Student: The target is hemerythrin: MAGLEWSDALSVGVEEIDEDHKKLVGMLNELDVAVAAGHGTEVVGDILESLFSYTAWHFRHEERLMQTYGDPKFLDHKAEHEHLIASAEQFQQQYTDGSLDVAEDLLPFLKQWLTTHILGTDKTTGTFLVREME

The starting binder is: SEKERRVLEVIKRMVKEFESILREGMEEVERRKGEPESEELAQAVIEMLMLPIIMSSFYYKKLMQ

The predicted pose of the binder on its target:
Amino acid sequence: MAGLEWSDALSVGVEEIDEDHKKLVGMLNELDVAVAAGHGTEVVGDILESLFSYTAWHFRHEERLMQTYGDPKFLDHKAEHEHLIASAEQFQQQYTDGSLDVAEDLLPFLKQWLTTHILGTDKTTGTFLVREME
Amino acid sequence: SEKERRVLEVIKRMVKEFESILREGMEEVERRKGEPESEELAQAVIEMLMLPIIMSSFYYKKLMQ
Repeated sequence: MAGLEWSDALSVGVEEIDEDHKKLVGMLNELDVAVAAGHGTEVVGDILESLFSYTAWHFRHEERLMQTYGDPKFLDHKAEHEHLIASAEQFQQQYTDGSLDVAEDLLPFLKQWLTTHILGTDKTTGTFLVREME
Repeated sequence: SEKERRVLEVIKRMVKEFESILREGMEEVERRKGEPESEELAQAVIEMLMLPIIMSSFYYKKLMQ
């Protein structure tokens, strides 16, 4: 399945951030290919660990750029990253408490959360970073 | 194993959701191309996809322990 591919429409106008985002899209495509090929949990797990590690690094990279260039939205953006991680931890806690059936509850919860955030979440400050780095 | 098959099935479904959301986001960014907010939307689309990555990783780690 080749639905996960970088498009220039996804550019935020900041080359260093675009390269991070291209890498993330590529790693998501790698996961898609591995699952579609029927690879087991060892291979899939390695890709997921790499994705998580890279996502954490990307959050820090983005924060470093904003801090270096004095972006006034730095604290708000950092809080947004922390909110994303906390939401994932909250879901994990609910599962640990036995309140969720893994297969029946995880995907509807994730889909609803993502849809809500795309439609109703405040935008990032990518435009500001472009102006300051120029 | 049954546990292993369950985990892989959940991850497979999440990948489909990743693709759907990314595609919807890309279409919306394309519709707004040239508008002042199009780059902010592109950033939001990419960052919003990071939540399912983090949740998939936590989910995998929890179940495979």

Tutor: The structures and binding effects here are computed, not measured, and may be mistaken.

Student: Estimate whether E4Q+L41E+K62N improves, impairs or maintains binding. Binder Glu4 hydrogen-bonds to target Thr41, Leu41 has no steady partner, and Lys62 rests on target Thr96.

Tutor: It likely impairs binding, so the start remains the working design. The variant cannot be placed reliably on the target, which leaves the cause open.

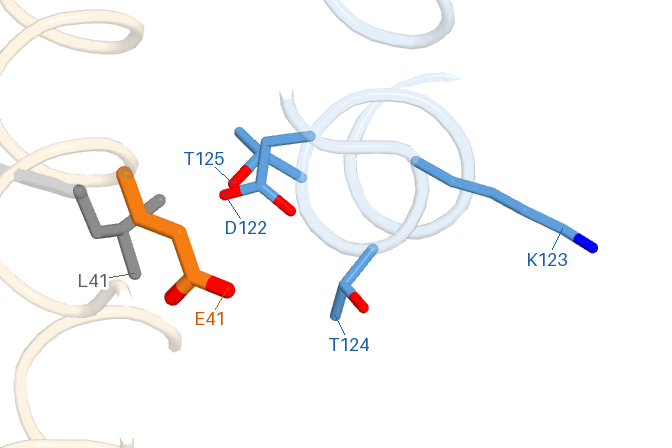
L41E near target Asp122, Lys123 and Thr125, with the old side chain gray, the new one orange and target residues blue. Dashes in these pictures mark polar contacts in a single prediction; the text goes by what most predictions agree on, which may be fewer bonds.

Student: True or false: R6K would cost the binder some binding. Its Arg6 makes no lasting target contact.

Tutor: False; predicted binding is about the same. Lys6 finds no steady partner either, and keeping the charge probably changes little. The edit is not kept.

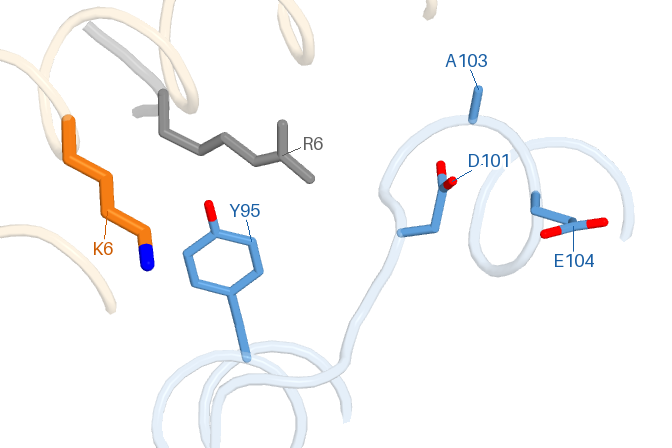
R6K near target Tyr95, Asp101 and Glu104.

Student: Does R13E+M50P+Y59T render the binder less effective? Its Arg13 grazes target Ala103 and Leu107, Met50 sits against target Leu24, Thr55, His58 and Phe59, and Tyr59 meets target Val102.

Tutor: Yes, far less effective in the prediction, with no dependable bound arrangement. Proline lacks the backbone hydrogen a helix needs and may disrupt the second helix, though its effect is not isolated.

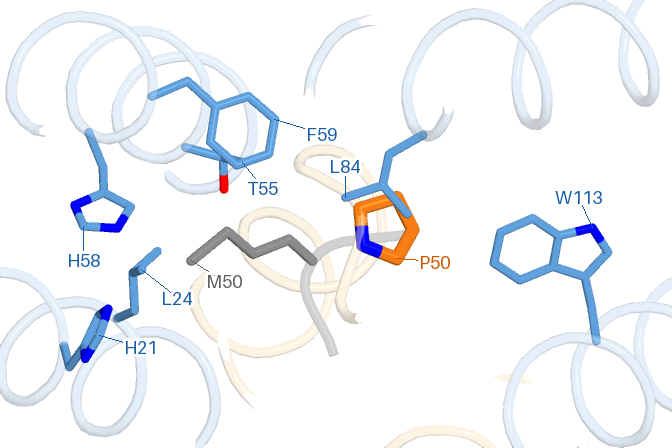
M50P laid onto the earlier design's pose, near target Leu24, Thr55, His58 and Phe59.

Student: What is your estimate for E4R+L22F+A44L? Binder Glu4 hydrogen-bonds to target Thr41, Leu22 touches target Leu4, and Ala44 has no regular contact.

Tutor: It likely impairs binding greatly. All three side chains grow, so crowding is possible, but the variant's placement is too uncertain to tell.

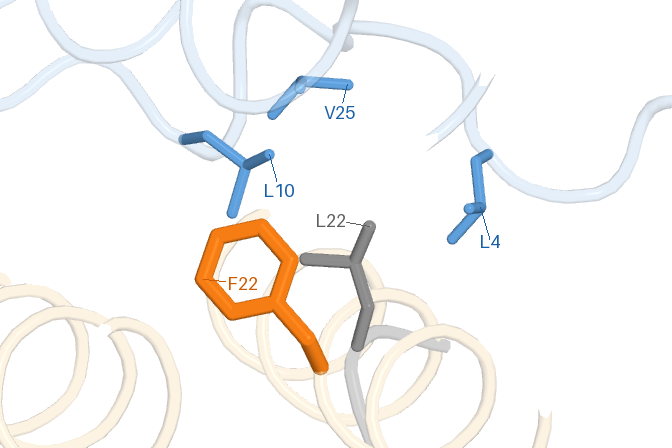
L22F overlaid on the earlier design's pose, near target Leu4, Leu10 and Val25.

Student: True or false: Q43E+M50P+I53L would cost binding. Binder Gln43 touches target Val12 and hydrogen-bonds to target Glu62, Met50 sits as before, and Ile53 meets target Leu28 and Leu51.

Tutor: True, predicted binding falls, and no trustworthy complex emerges. Proline is again a suspect, and binder Glu43 might also repel target Glu62.

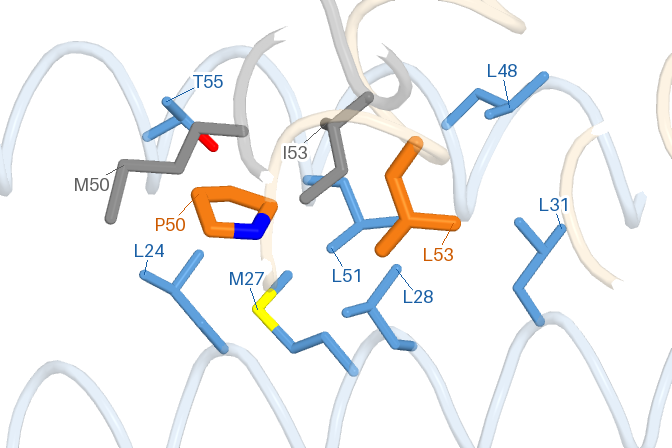
M50P+I53L overlaid on the earlier design's pose, near target Leu24, Leu28 and Leu51.

Student: Does L41V+Q43R+S57A make the binder less effective? Its Leu41 lacks a steady partner, Gln43 meets target Val12 and Glu62, and Ser57 touches target Phe52.

Tutor: No; it is modelled as about equally effective. Val41 reaches target Ile118, Arg43 forms a salt bridge with target Glu62 and a hydrogen bond with target His77, and Ala57 still touches target Phe52. The added contacts bring no evident net benefit, and the working design stays.

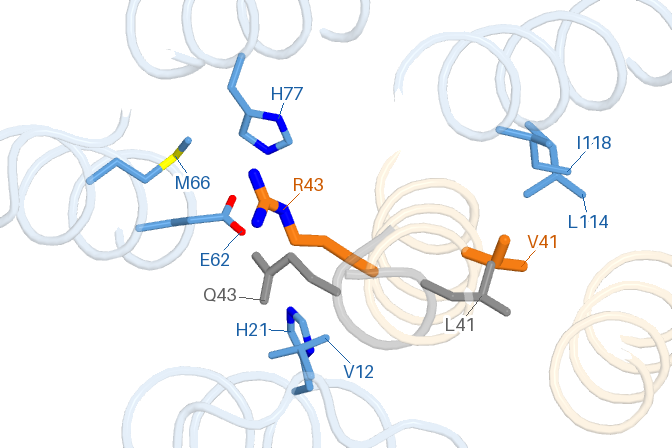
Q43R+L41V near target Glu62, His77 and Ile118.

Student: Estimate the effect of S57Y alone, replacing that binder serine beside target Phe52.

Tutor: It likely improves binding greatly. Tyr57 lies against target Leu48, Glu49 and Phe52, so its ring probably covers a largely nonpolar patch that serine or alanine is too small to fill. This variant becomes the working design.

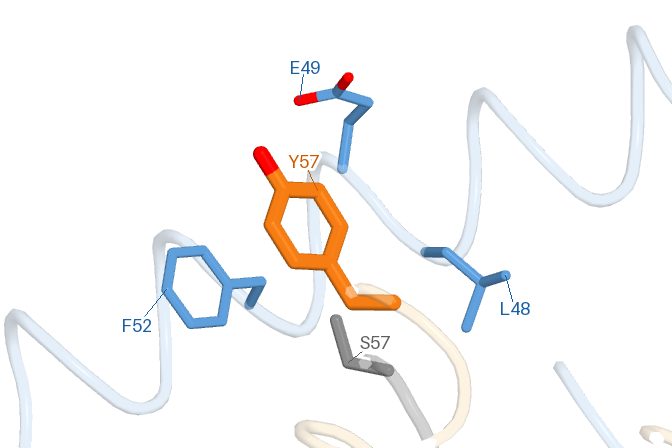
S57Y near target Leu48, Glu49 and Phe52.

Student: True or false: E19I+E47M+Y59T would cost binding. Binder Glu19 lies by target Asp32. Binder Glu47 sits near target Glu62 and Glu80 while hydrogen-bonding to target His77 and His81, and Tyr59 now touches target Tyr95.

Tutor: False; it gains a great deal of predicted binding. Ile19 contacts target Leu4, Leu28 and Asp32, Met47 contacts target Glu80 and Leu84, and Thr59 only brushes target Phe91 and Gln92. Trading repulsion between acids for nonpolar packing plausibly explains this, although no edit can be credited alone. All three join the working design.

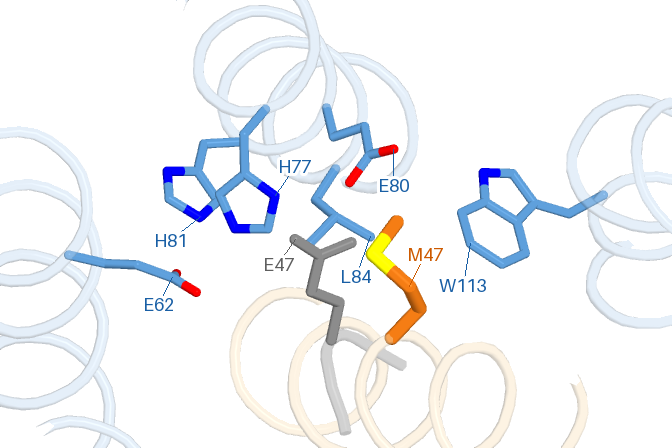
E47M near target Glu62, His77, Glu80 and Leu84.

Student: Does E4K+I19V+I21V render the binder less effective? Its Glu4 touches target Thr41, Ile19 touches target Leu4, Leu28 and Asp32, and Ile21 touches target Leu107 and Met133.

Tutor: Yes, much less effective, as computed. Lys4 keeps its partner, but Val19 no longer reaches target Leu28, nor Val21 target Met133. Valine is one carbon smaller than isoleucine, which may loosen the first helix's fit.

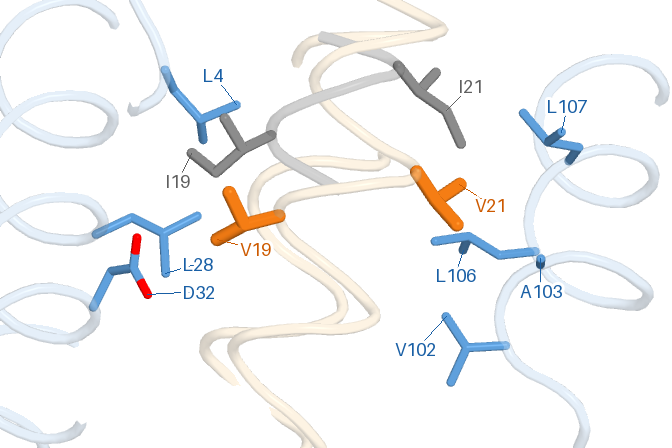
I19V+I21V near target Leu4, Leu28, Asp32 and Leu107.

Student: Would Y60S improve, impair or maintain binding? Binder Tyr60 hydrogen-bonds to the backbone of target Thr41 and rests on target Gly45 and Leu48.

Tutor: It likely impairs binding. Ser60 holds no steady contact, and the binder shifts. Serine has a hydroxyl too, but apparently the ring is needed to carry it to the target backbone and cover the surface along the way.

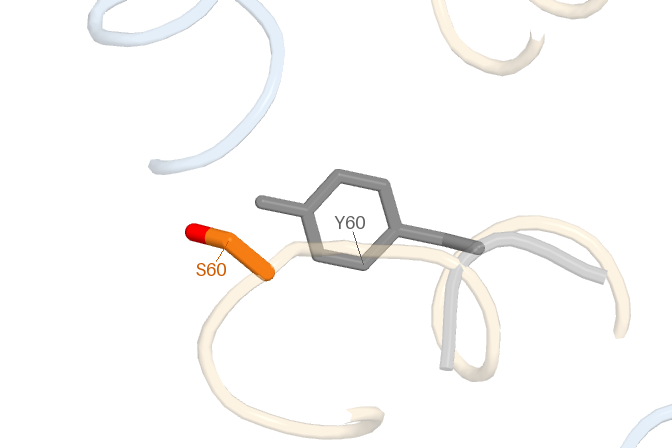
Y60S with the old binder laid onto the new pose and no target residue close enough to draw.

Student: True or false: M14W+L51A+K62L would cost binding. Binder Met14 meets target Phe91 and Leu106, Leu51 meets target Leu84 and Trp113, and Lys62 meets target Gln92 and Thr96.

Tutor: True, a large loss is predicted. Trp14 lies instead on target Leu107, Leu110 and Leu114, while binder Phe18 loses target Leu106 and Leu110. Ala51 keeps the same neighbours, and Leu62 touches target Gln92 and Tyr95. The tryptophan may displace Phe18, and the alanine may leave a hollow.

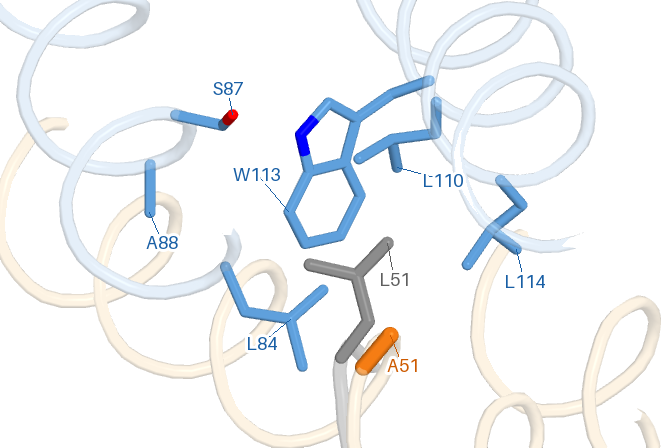
L51A near target Leu84, Ala88 and Trp113.

Student: Does V29F+M48F+I54V leave the binder less effective? Its Val29 contacts target Ala9 and Leu10, Met48 contacts target Leu110, and Ile54 contacts target Phe52, Thr55, Phe59 and Ala88.

Tutor: Yes, it is expected to be far less effective. Phe29 keeps the same partners and Phe48 adds target Leu114, while Val54 exchanges target Thr55 and Phe59 for Leu84 and Ile85. Valine may underfill that pocket, or the rigid new rings may fit poorly.

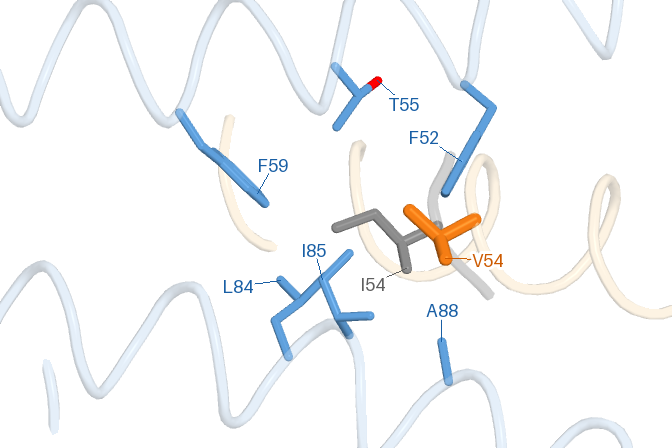
I54V near target Phe52, Thr55, Phe59 and Ala88.

Student: Estimate how L49S+L51K+L63V affects binding. Binder Leu49 touches target Val25, Leu51 touches target Leu84 and Trp113, and Leu63 has no consistent partner.

Tutor: It likely impairs binding severely. Ser49 loses its contact, Val63 gains none, and the binder moves. Lys51 remains against target Leu84 and Trp113, where burying a charge among nonpolar groups is probably costly.

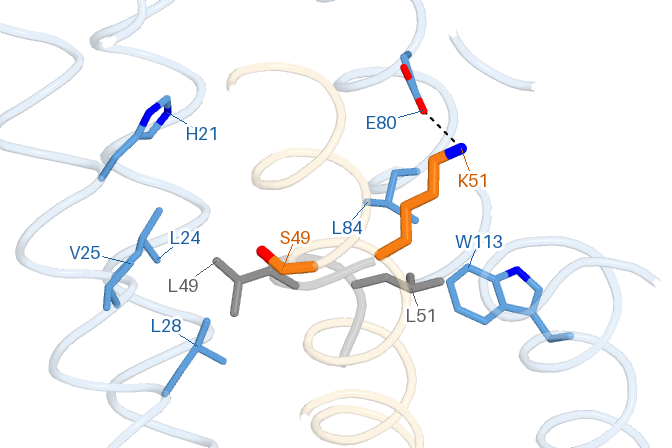
L51K+L49S near target Val25, Leu84 and Trp113.

Student: True or false: E4N+K12W+I53M would cost binding. Binder Glu4, Lys12 and Ile53 rest on target Thr41, Val35 and Leu51, respectively.

Tutor: True, computed binding drops sharply. All three keep their partners, and Met53 adds target Leu28, so the local contacts don't explain it. Elsewhere, binder Met14, Val15 and Phe18 lose target Leu106, Val35 and Leu110, respectively, hinting at a disturbed first helix.

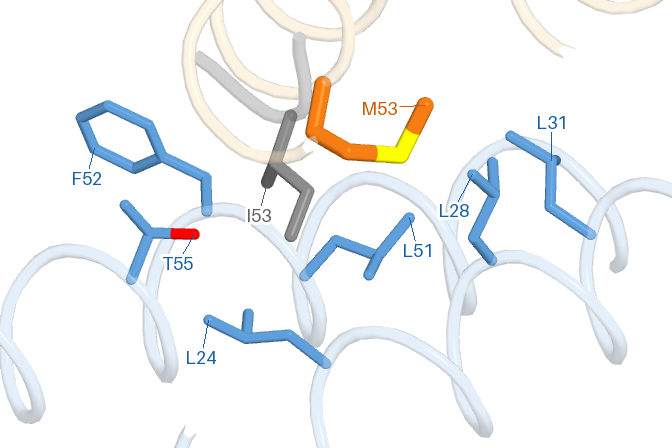
I53M near target Leu24, Leu28 and Leu51.

Student: Does L41A+A44R+Y57F render the binder less effective? Its Leu41 now touches target Thr125, Ala44 touches target Ile118, and Tyr57 covers target Leu48, Glu49 and Phe52.

Tutor: Yes, less effective by prediction. Phe57 covers the same residues, but Ala41 and Arg44 hold no steady contact, and the binder shifts. Lost packing at those two positions could be responsible, so the missing hydroxyl cannot be singled out.

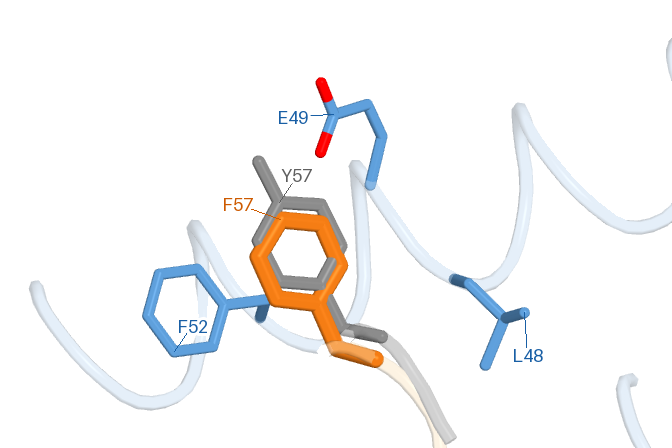
Y57F near target Leu48, Glu49 and Phe52.

Student: What do you estimate for I19L+M55I+F58L? Binder Ile19 meets target Leu4, Leu28 and Asp32; Met55 meets target Ala88, Phe91, Phe109 and Leu110; and Phe58 meets target Phe52, Ile85, Ala88, Glu89 and Gln92.

Tutor: It likely impairs binding. Leu19 loses target Leu28, Ile55 loses target Phe109 and Leu110, and Leu58 loses target Phe52 and Ile85. Each replacement is still hydrophobic, which suggests that shape and reach matter too.

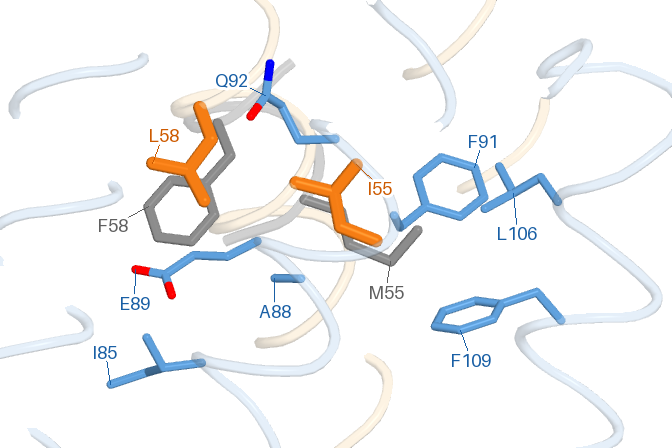
F58L+M55I near target Ile85, Ala88, Phe91 and Phe109.

Student: True or false: E17W+A42K+M48V would cost binding. Binder Glu17 skims target Leu107, Ala42 sits on target Leu10, and Met48 on target Leu110.

Tutor: True, much of the predicted binding is lost. Trp17 takes up target Leu106 as binder Met14 loses it, Lys42 adds a hydrogen bond to the backbone of target Ser11, and Val48 switches to target Leu114. The new contacts may displace better ones, but the cause is unclear.

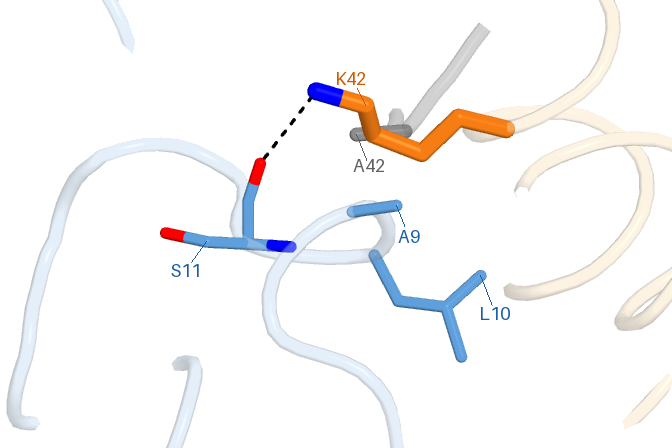
A42K near target Ala9, Leu10 and Ser11.

Student: Does E37G+P52M+S56L make the binder less effective? Its loop residue Glu37 grazes target Thr125, Pro52 has no steady contact, and Ser56 grazes target Leu48.

Tutor: No, it is predicted to be more effective, and becomes the working design. The new contacts are faint: Gly37 with target Asp122 and Thr125, Met52 with target Leu110, and Leu56 with target Leu28, Leu31 and Leu48. They explain little, but removing proline may steady the second helix, and leucine may suit those nonpolar surroundings better than serine.

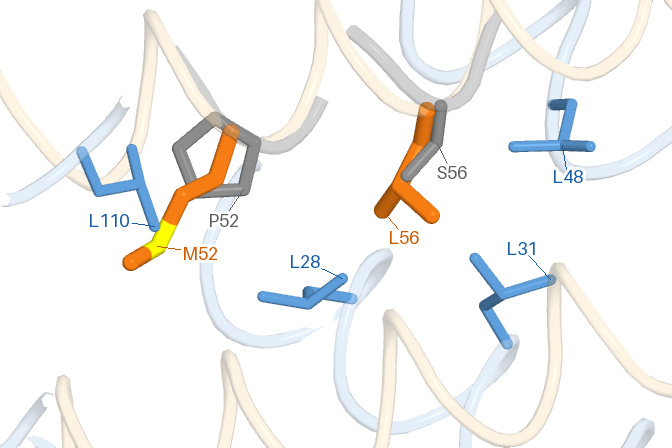
S56L+P52M near target Leu28, Leu31, Leu48 and Leu110.

Student: Estimate whether M47R+L51A+F58L improves, impairs or maintains binding. Binder Met47 now contacts target Glu80, Trp113 and Ile118, and Leu51 contacts target Ser87, Ala88 and Trp113. Binder Phe58 lies on target Phe52, Ala88 and Glu89, with a backbone hydrogen bond to target Gln92.

Tutor: It likely impairs binding. Arg47 hydrogen-bonds to the backbone of target Ile118 but leaves target Glu80 and Trp113. Ala51 touches target Leu84, Trp113 and Ile118, and Leu58 loses target Phe52. Reduced hydrophobic bulk along the second helix is a plausible cause.

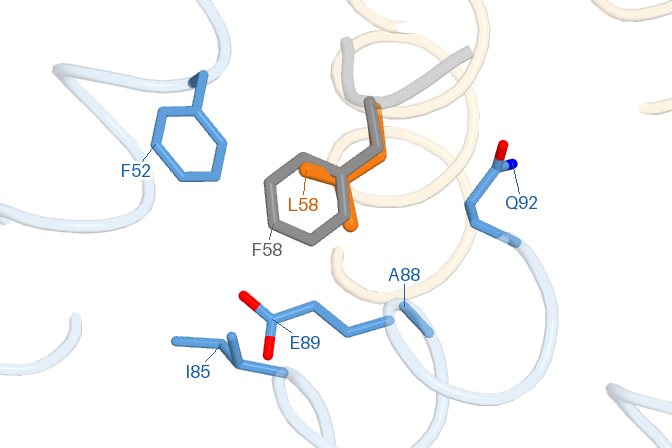
F58L near target Phe52, Ala88, Glu89 and Gln92.

Student: Which design ranks best overall?

Tutor: The one carrying S57Y, E19I+E47M+Y59T and E37G+P52M+S56L. Its predicted binding is far better than the start's, and its interface is modelled with confidence.

Its sequence is: SEKERRVLEVIKRMVKEFISILREGMEEVERRKGEPGSEELAQAVIMMLMLMIIMLYFTYKKLMQ

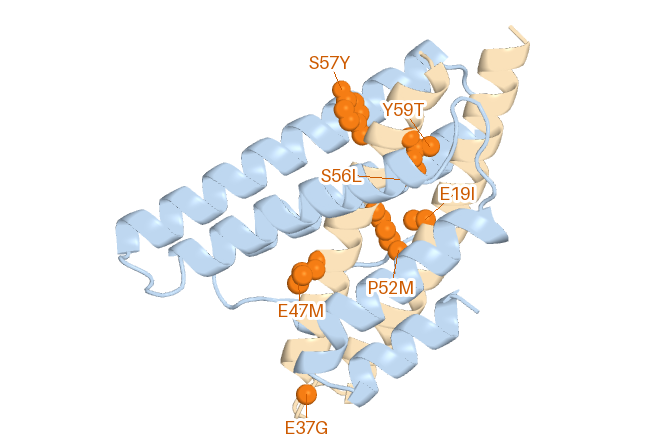
The whole final complex, with the target pale blue, the binder pale orange and side chains that differ from the start as orange spheres.

Student: What does this target want from a binder?

Tutor: The predictions favor a broad hydrophobic face across both helices. The clearest evidence, from single edits, is for tyrosine over serine at binder positions 57 and 60. In the best design, Tyr57 covers target Leu48 and Phe52 and hydrogen-bonds to target Glu49, while Tyr60 reaches the backbone of target Thr41.

The rest comes from grouped edits and is less certain. The predictions favor uncharged, nonpolar side chains beside the target's acids: Ile19 by target Asp32 and Met47 by target Glu80. They favor keeping binder Leu51, Ile54, Met55 and Phe58 against the surface formed by target Phe52, Ala88, Phe91 and Trp113, with Met52 and Leu56 alongside.

They disfavor proline within the second helix, acids at binder positions 19 and 47, a charge at 51, and smaller side chains where the fit is already close. Extra bulk alone is no recipe, since every variant adding tryptophan ranks far lower. Size seems to help where an uncovered nonpolar patch lies within reach.